A protein surface rich in carboxylates is awkward to bind, because each charged group that a partner covers loses water and needs a compensating interaction. The site considered here, on the DUF4219 domain-containing protein of Araneus ventricosus, is largely helical and mixes aspartates and glutamates with aliphatic and basic side chains.

The target sequence is: MDKLEYQAIEKLDASNYNSWCDDVRVILLEKDCWDIVQGTETSPAEGATAKEVRDYRLRKSRAYSIIYLNTEKTHQPLISDTEDARQAWEKLEQHFRPESRA

The starting design is a minibinder of 91 residues: QSILQIMIQILESLSKLKRALRRAIRELRRELYGDDDYDDYDDYDYDDDDDYYNYNYGGNPELYSLYKPNYILIKINYLLYRLYRAYRASQ

This is the structural model for those sequences.
Amino acid sequence: MDKLEYQAIEKLDASNYNSWCDDVRVILLEKDCWDIVQGTETSPAEGATAKEVRDYRLRKSRAYSIIYLNTEKTHQPLISDTEDARQAWEKLEQHFRPESRA
Amino acid sequence: QSILQIMIQILESLSKLKRALRRAIRELRRELYGDDDYDDYDDYDYDDDDDYYNYNYGGNPELYSLYKPNYILIKINYLLYRLYRAYRASQ
């Protein structure tokens, strides 16, 4: 609802991968979704309450949606079959950063 | 660039602290009220403005001692996020 406080970032294309990553990471941090994308937060522990399971599920879905909606339409097919935020992030990295760290 | 990376590091630290406070609040509520499955406190989150001192902690001072800093952290995190976006746009 706070459209005035939210300026859209440029969607991912071949020319902006590095800055796009920083911008999306900041969005994911603000939405409490970054650790899900990075894999440091996994499914809730055994015995988690229904509320904890629902919270995790919502944040996981939100993380994927943020990545998907900020990817240009021509590149969305790279991640549309996974619907998993961590896998989506990894696939975009593999596509737009083909060289290993050197 | 170095400024942007510092802002990202601060935002990451704030996110971790915010989650630790949420965990502490959840644990204290469980200790005070038992494993209660009505009304997720996240559904009554902090969208209401400054008048919100008695709403989510039921007048319990121990819960207030955690809800207040959590609310402040959420506001700080949002303001720093906006600062990051403004600085990025100026580059």
């Amino acid at each position: 609802m706070d459209k005035l406080e939210y300026q859209a970032i440029e969607k991912l294309d071949a020319s902006n991968y590095n800055s796009w990553c920083d911008d999306v990471r900041v969005i994911l941090l603000e939405k409490d979704c970054w650790d899900i994308v990075q894999g440091t937060e996994t499914s809730p522990a055994e015995g988690a309450t229904a509320k904890e399971v629902r919270d995790y599920r919502l944040r996981k879905s939100r993380a994927y949606s943020i990545i998907y909606l900020n990817t240009e339409k021509t590149h969305q097919p790279l991640i549309s079959d996974t619907e998993d935020a961590r896998q989506a992030w990894e696939k975009l990295e593999q596509h737009f950063r083909p060289e290993s760290r050197a | 660039q170095s400024i942007l990376q510092i802002m990202i590091q601060i935002l990451e630290s704030l996110s971790k602290l915010k989650r630790a406070l949420r965990r502490a609040i959840r644990e204290l509520r469980r200790e005070l009220y038992g494993d209660d499955d009505y009304d997720d406190y996240d559904d009554y989150d902090y969208d209401d403005d400054d008048d919100y001192y008695n709403y989510n902690y039921g007048g319990n001072p121990e819960l207030y001692s955690l809800y207040k800093p959590n609310y402040i952290l959420i506001k700080i995190n949002y303001l720093l996020y906006r600062l990051y976006r403004a600085y990025r746009a100026s580059q």

All structures and binding outcomes described here come from computational models of the complex, and none has been measured.

In the starting model, the binder's first helix places I8 and L11 against target V26 and, further along, presents arginines to target D32, E41, E52 and D55. A long loop rich in aspartate and tyrosine leads to the second helix, where Y81, Y84 and R88 lie along the target from D23 to E30.

## I8->N

Introduced into the starting design, I8->N is a large setback for predicted binding. The isoleucine, in the first helix, rests against target D22, R25 and V26. The mutant cannot be placed on the target with confidence, so its contacts are unknown, but a small polar amide is probably a poor substitute for branched hydrocarbon beside the valine. I8 is retained.

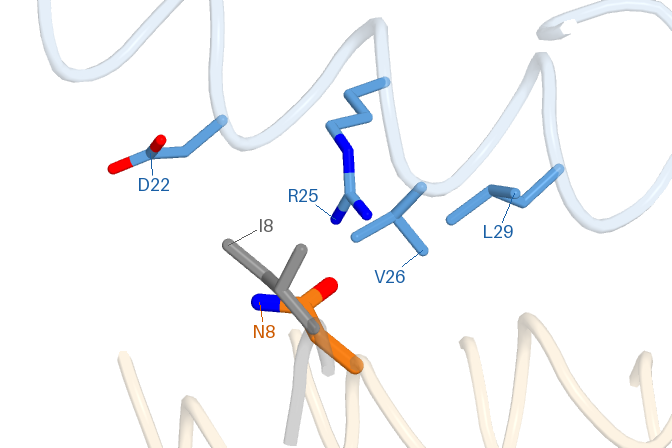
The I8->N change, with the old side chain in gray, the new one in orange, and target D22, R25, V26 and L29 in blue. In every panel, a dashed line is a polar contact in that particular model; a bond that most other predictions lack is treated as absent in the text.

## Y81->K

Set against the starting design, the Y81->K mutant is predicted to bind better. The tyrosine, in the second helix, lies against target V26, I27 and E30. Lysine keeps contact with V26 and E30 and adds a salt bridge to E30, which plausibly outweighs its proximity to the like charge of target K31. Elsewhere, binder L11 reaches target L29, and binder R22 loses its salt bridge to target D55. The change is carried forward.

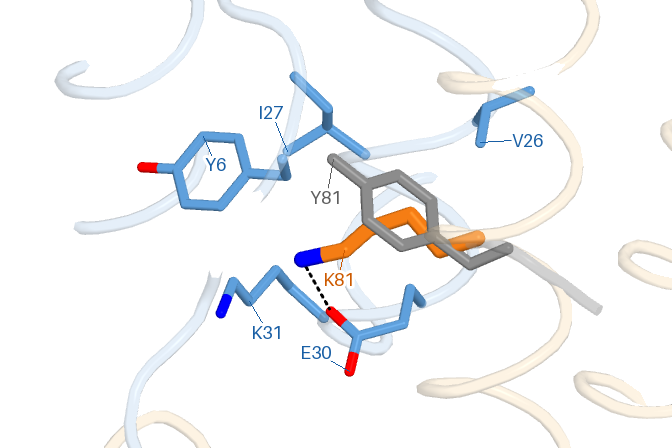
Y81->K among target Y6, V26, I27, E30 and K31.

## R85->Q

In silico, the affinity of the R85->Q mutant improves on that of the best design so far. Arginine at this second-helix position leans on target A8 and I9, whereas glutamine only grazes L4, E5 and I27. Binder D40 also comes near the like charge of target E52. These contacts do not explain the gain, but Q85 is kept.

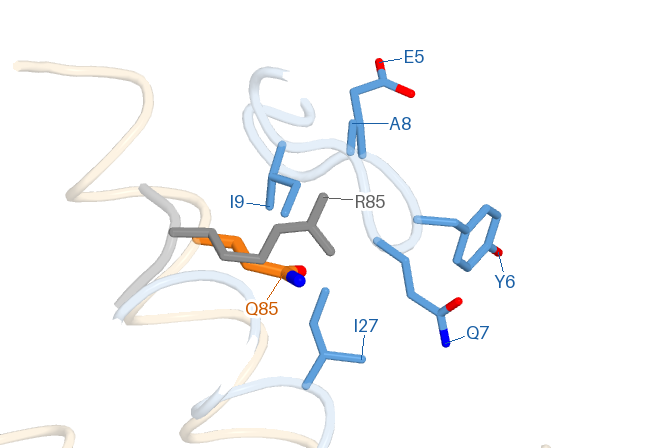
R85->Q beside target E5 to I9 and I27.

## S15->G

Within the first helix, the S15->G change sharply decreases the binder's predicted affinity. Serine makes only marginal contact with target L29 and D32, and glycine only with D32, yet the binder shifts and its Y78 loses contact with target E30. Because glycine makes a backbone more flexible, the cost may lie in a less stable helix more than in any lost contact. S15 stays.

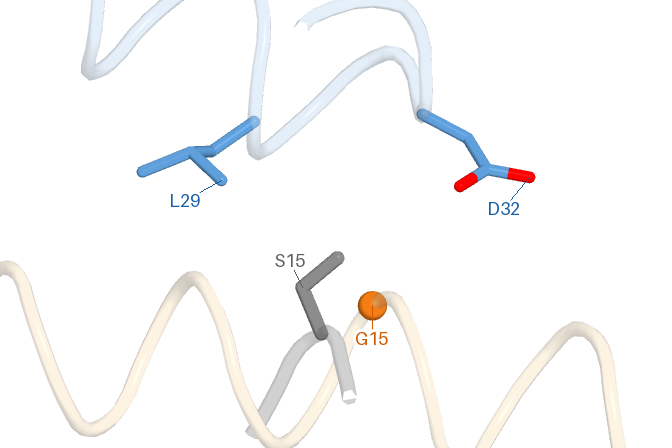
S15->G next to target L29 and D32.

## K18->R and N77->M

According to the prediction, K18->R and N77->M together make the binder better at holding the target. In the first helix, K18 scarcely reaches target D32, whereas R18 forms a salt bridge with it and hydrogen bonds to the backbone of target L29 and E30. A guanidinium group is well suited to donating to several oxygens at once. In the second helix, M77 settles against target E30, which asparagine only brushes. Either change could account for the gain, and both are carried forward.

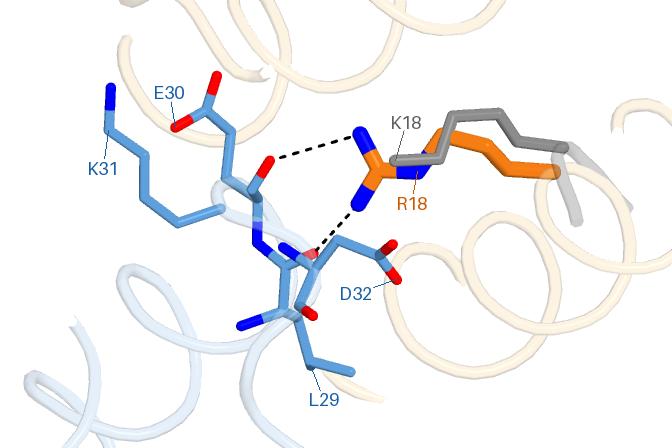
K18->R with target L29, E30, K31 and D32.

## I74->S

Carrying I74->S, the binder forms a modelled interaction stronger than that of the best design so far. The isoleucine, in the second helix, has no persistent target contact, and serine only skims target E30. The binder repositions, however: R26 and R30 recover their starting contacts with target E52, and loop residue Y52 meets target K51. The benefit therefore appears indirect, perhaps because a smaller side chain permits a different seating. S74 is kept.

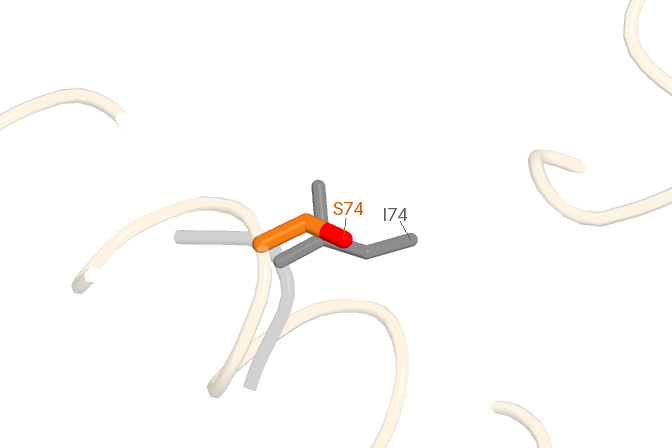
I74->S, with no target residue near enough to be drawn.

## E12->Y and Y38->L

Introduced together, E12->Y and Y38->L are a setback for predicted binding. E12, in the first helix, lies against target R25 and L29 and forms a salt bridge with R25. Tyrosine touches target L29 and W34 but gives up that charge pair. In the loop, L38 loses the faint contact of Y38 with target K51. The binder also moves, drawing R19 off target D35 and Y52 off target K51 and E52. The lost salt bridge is a plausible cause, although it is not tested alone. Neither change is adopted.

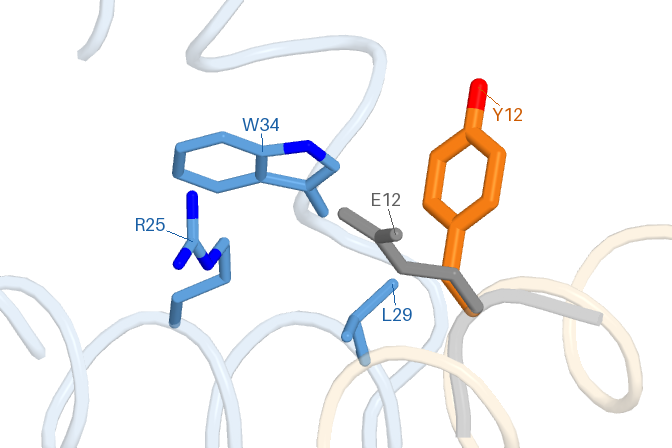
E12->Y near target R25, L29 and W34.

## K81->R

Compared with the best design so far, the K81->R mutant is about equivalent in predicted binding. By this stage binder K81 forms salt bridges with both target E5 and E30 and lies against V26, I27 and E30, and arginine reproduces all of this. A new salt bridge from binder R82 to target E5 brings no evident advantage. Position 81 seems to need a long, positively charged side chain, which either residue supplies. Lysine remains.

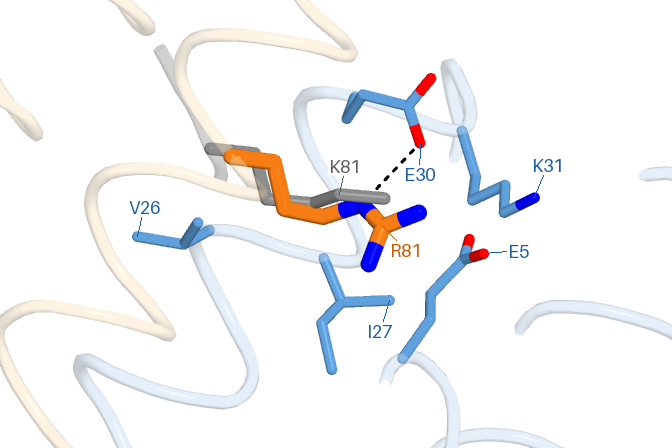
K81->R among target E5, V26, I27, E30 and K31.

## R88->A

In silico, the affinity of the R88->A mutant is on par with that of the best design so far. The arginine, near the end of the second helix, makes a hydrogen bond to target S19 and a salt bridge to D23, while alanine makes no lasting contact. Polar interactions at the edge of an interface may return little more than the cost of shedding water. The change is not taken up.

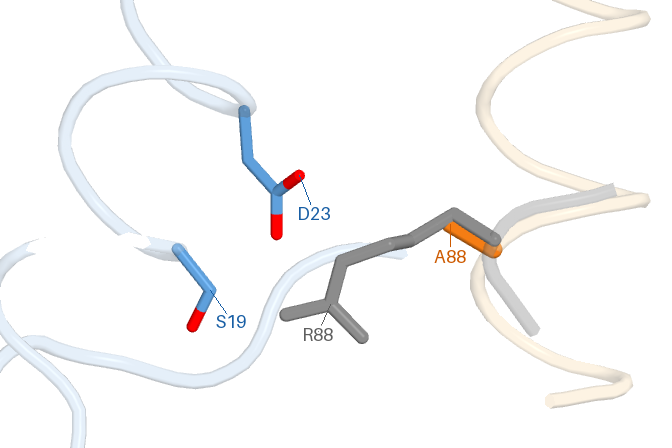
R88->A opposite target S19 and D23.

## L11->M and Y84->S

Within the binder, the paired changes L11->M and Y84->S decrease computed affinity. Methionine extends the contact at position 11 from target V26 to L29 and E30. Serine, however, loses the tyrosine's hydrogen bond to target D23 and nearly all of its packing against D23 and V26. The binder shifts, gaining salt bridges to target K3 and E5 while its Y52 leaves target K51 and E52. Loss of the tyrosine is the likelier cause, but the two effects cannot be separated. Both changes are dropped.

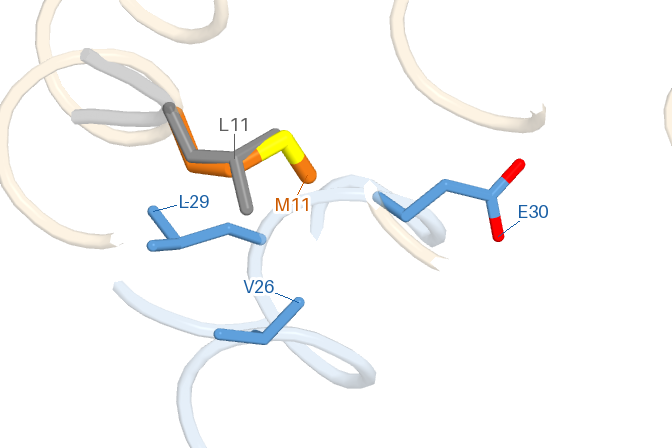
L11->M alongside target V26, L29 and E30.

## D40->N

According to the prediction, D40->N makes the binder no better or worse at holding the target. This loop aspartate has only a glancing contact with target K51, and asparagine has none that persists, so the charge here appears to matter little. D40 is left in place.

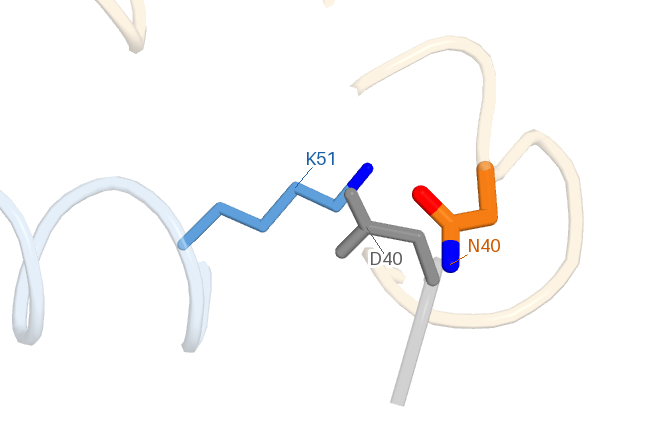
D40->N near target K51, with the old binder laid onto the new pose.

## K81->P

Carrying K81->P, the binder is expected to interact far more weakly than the best design so far. Proline touches target Y6 and V26 but forfeits the salt bridges to E5 and E30 and the contact with I27. It also lacks a backbone amide hydrogen and probably distorts the second helix. The binder is displaced, and its Y52 leaves target K51, E52 and D55. K81 is retained.

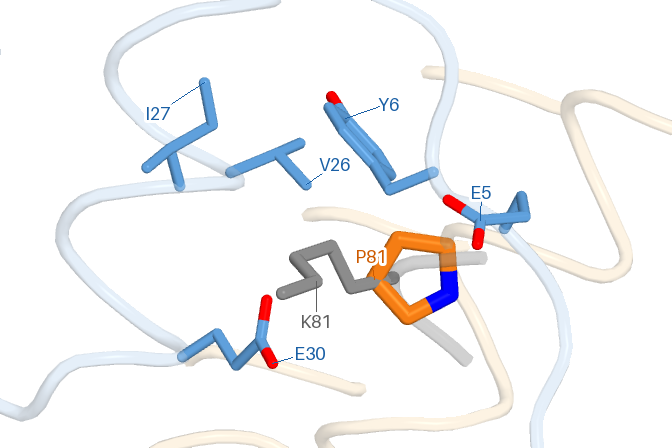
K81->P with target E5, Y6, V26, I27 and E30.

## M77->F

Introduced into the second helix, M77->F is a setback for modelled binding. Phenylalanine keeps the contact with target E30 and adds L29, but the binder moves, separating its I8, R19 and R26 from their packing partners, target V26, D35 and E52. A rigid ring may fit here only at the expense of the first helix, whereas methionine can bend. M77 stays.

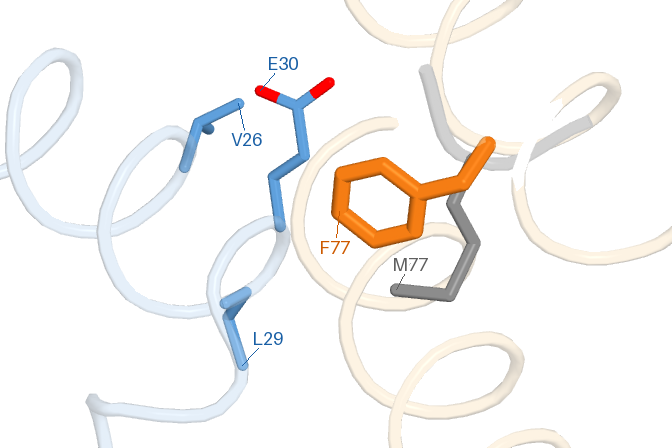
M77->F beside target V26, L29 and E30.

## R18->L and D51->Q

Against the best design so far, the mutant with R18->L and D51->Q is predicted to bind worse. Leucine cannot replace the arginine's hydrogen bonds to the backbone of target L29 and E30, and it finds no stable contact. In the loop, Q51 removes a negative charge near target D55, which in principle should help. The binder shifts, and its Y52 parts from target K51 and E52. The loss of R18 is the more probable cause, though it is not isolated. Neither change is kept.

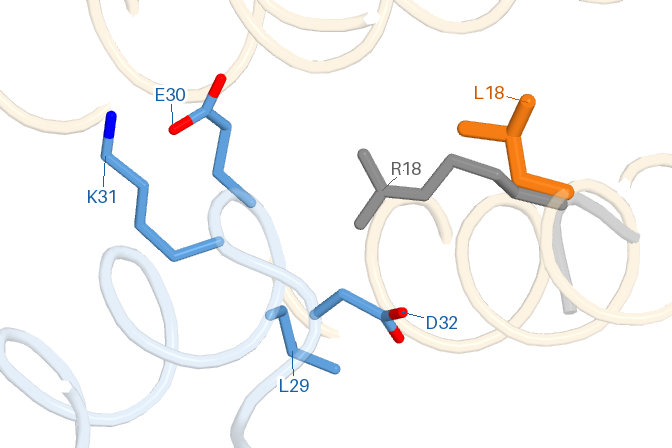
R18->L facing target L29, E30, K31 and D32.

## R30->W and M77->R

In silico, affinity declines when R30->W and M77->R are made in the best design so far. Tryptophan abolishes the salt bridge between binder R30 and target E52. R77 forms a salt bridge with target D32 and hydrogen bonds to the backbone of target L29 and E30. As the binder shifts, its R18 loses those same backbone bonds and pairs with D32, which binder R19 releases. The arginines may be competing for the same oxygens, although the lost bridge to E52 could matter as much. Both changes are discarded.

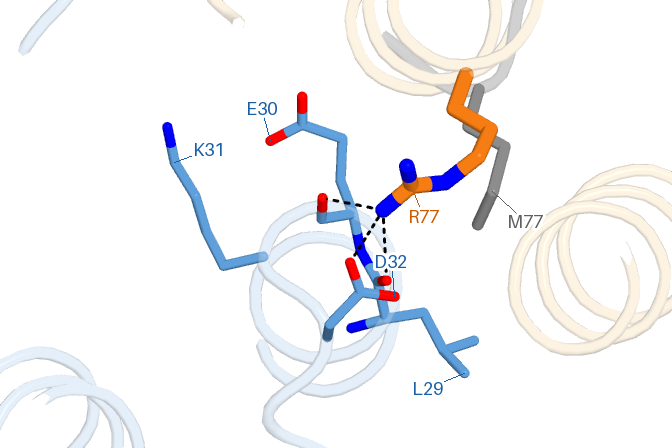
M77->R next to target L29, E30, K31 and D32.

## L11->E

Within the first helix, the L11->E change decreases predicted affinity. Leucine rests on target V26, whereas glutamate lies against L29 instead. The binder moves, loosening R19 from target D35 and Y52 from target K51 and D55. A carboxylate is probably ill suited to an aliphatic patch bordered by acidic residues. L11 is retained.

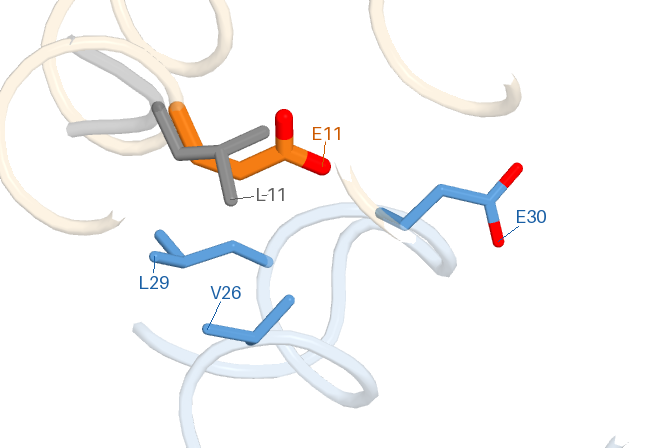
L11->E near target V26, L29 and E30.

## The resulting design

The best design overall combines K18->R, I74->S, N77->M, Y81->K and R85->Q. It is predicted to bind far better than the starting design, and its interface is modelled with confidence.

Its sequence is: QSILQIMIQILESLSKLRRALRRAIRELRRELYGDDDYDDYDDYDYDDDDDYYNYNYGGNPELYSLYKPNYILSKIMYLLKRLYQAYRASQ

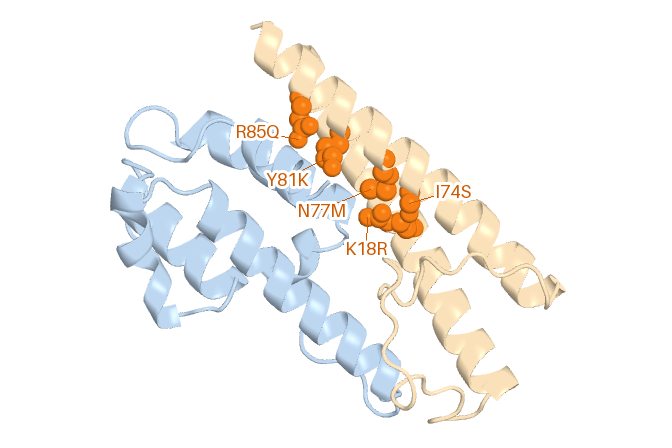
The whole final complex, with the target in pale blue, the binder in pale orange and the side chains that differ from the start as orange spheres.

The predictions favor a binder that covers target V26 with nonpolar side chains and meets the surrounding carboxylates with long cations. Binder I8 and L11 provide that cover, probably helped by the ring of Y84. Position 81 does best with lysine or arginine, which lie across target V26 and I27 while pairing with E5 and E30. Arginine at binder position 18 donates to the target backbone, binder E12 pairs with target R25, and binder R30 with target E52, although the evidence for all three comes from paired changes. Flexible methionine at position 77, serine at 74 and glutamine at 85 are also favored, the latter two with little direct contact, while the side chains of binder R88 and D40 appear replaceable.

The models disfavor asparagine or glutamate in place of the aliphatic residues over target V26, and the helix breakers glycine at position 15 and proline at 81. They also disfavor phenylalanine, and possibly arginine, at position 77, where new local contacts come at the expense of those already made by the first helix.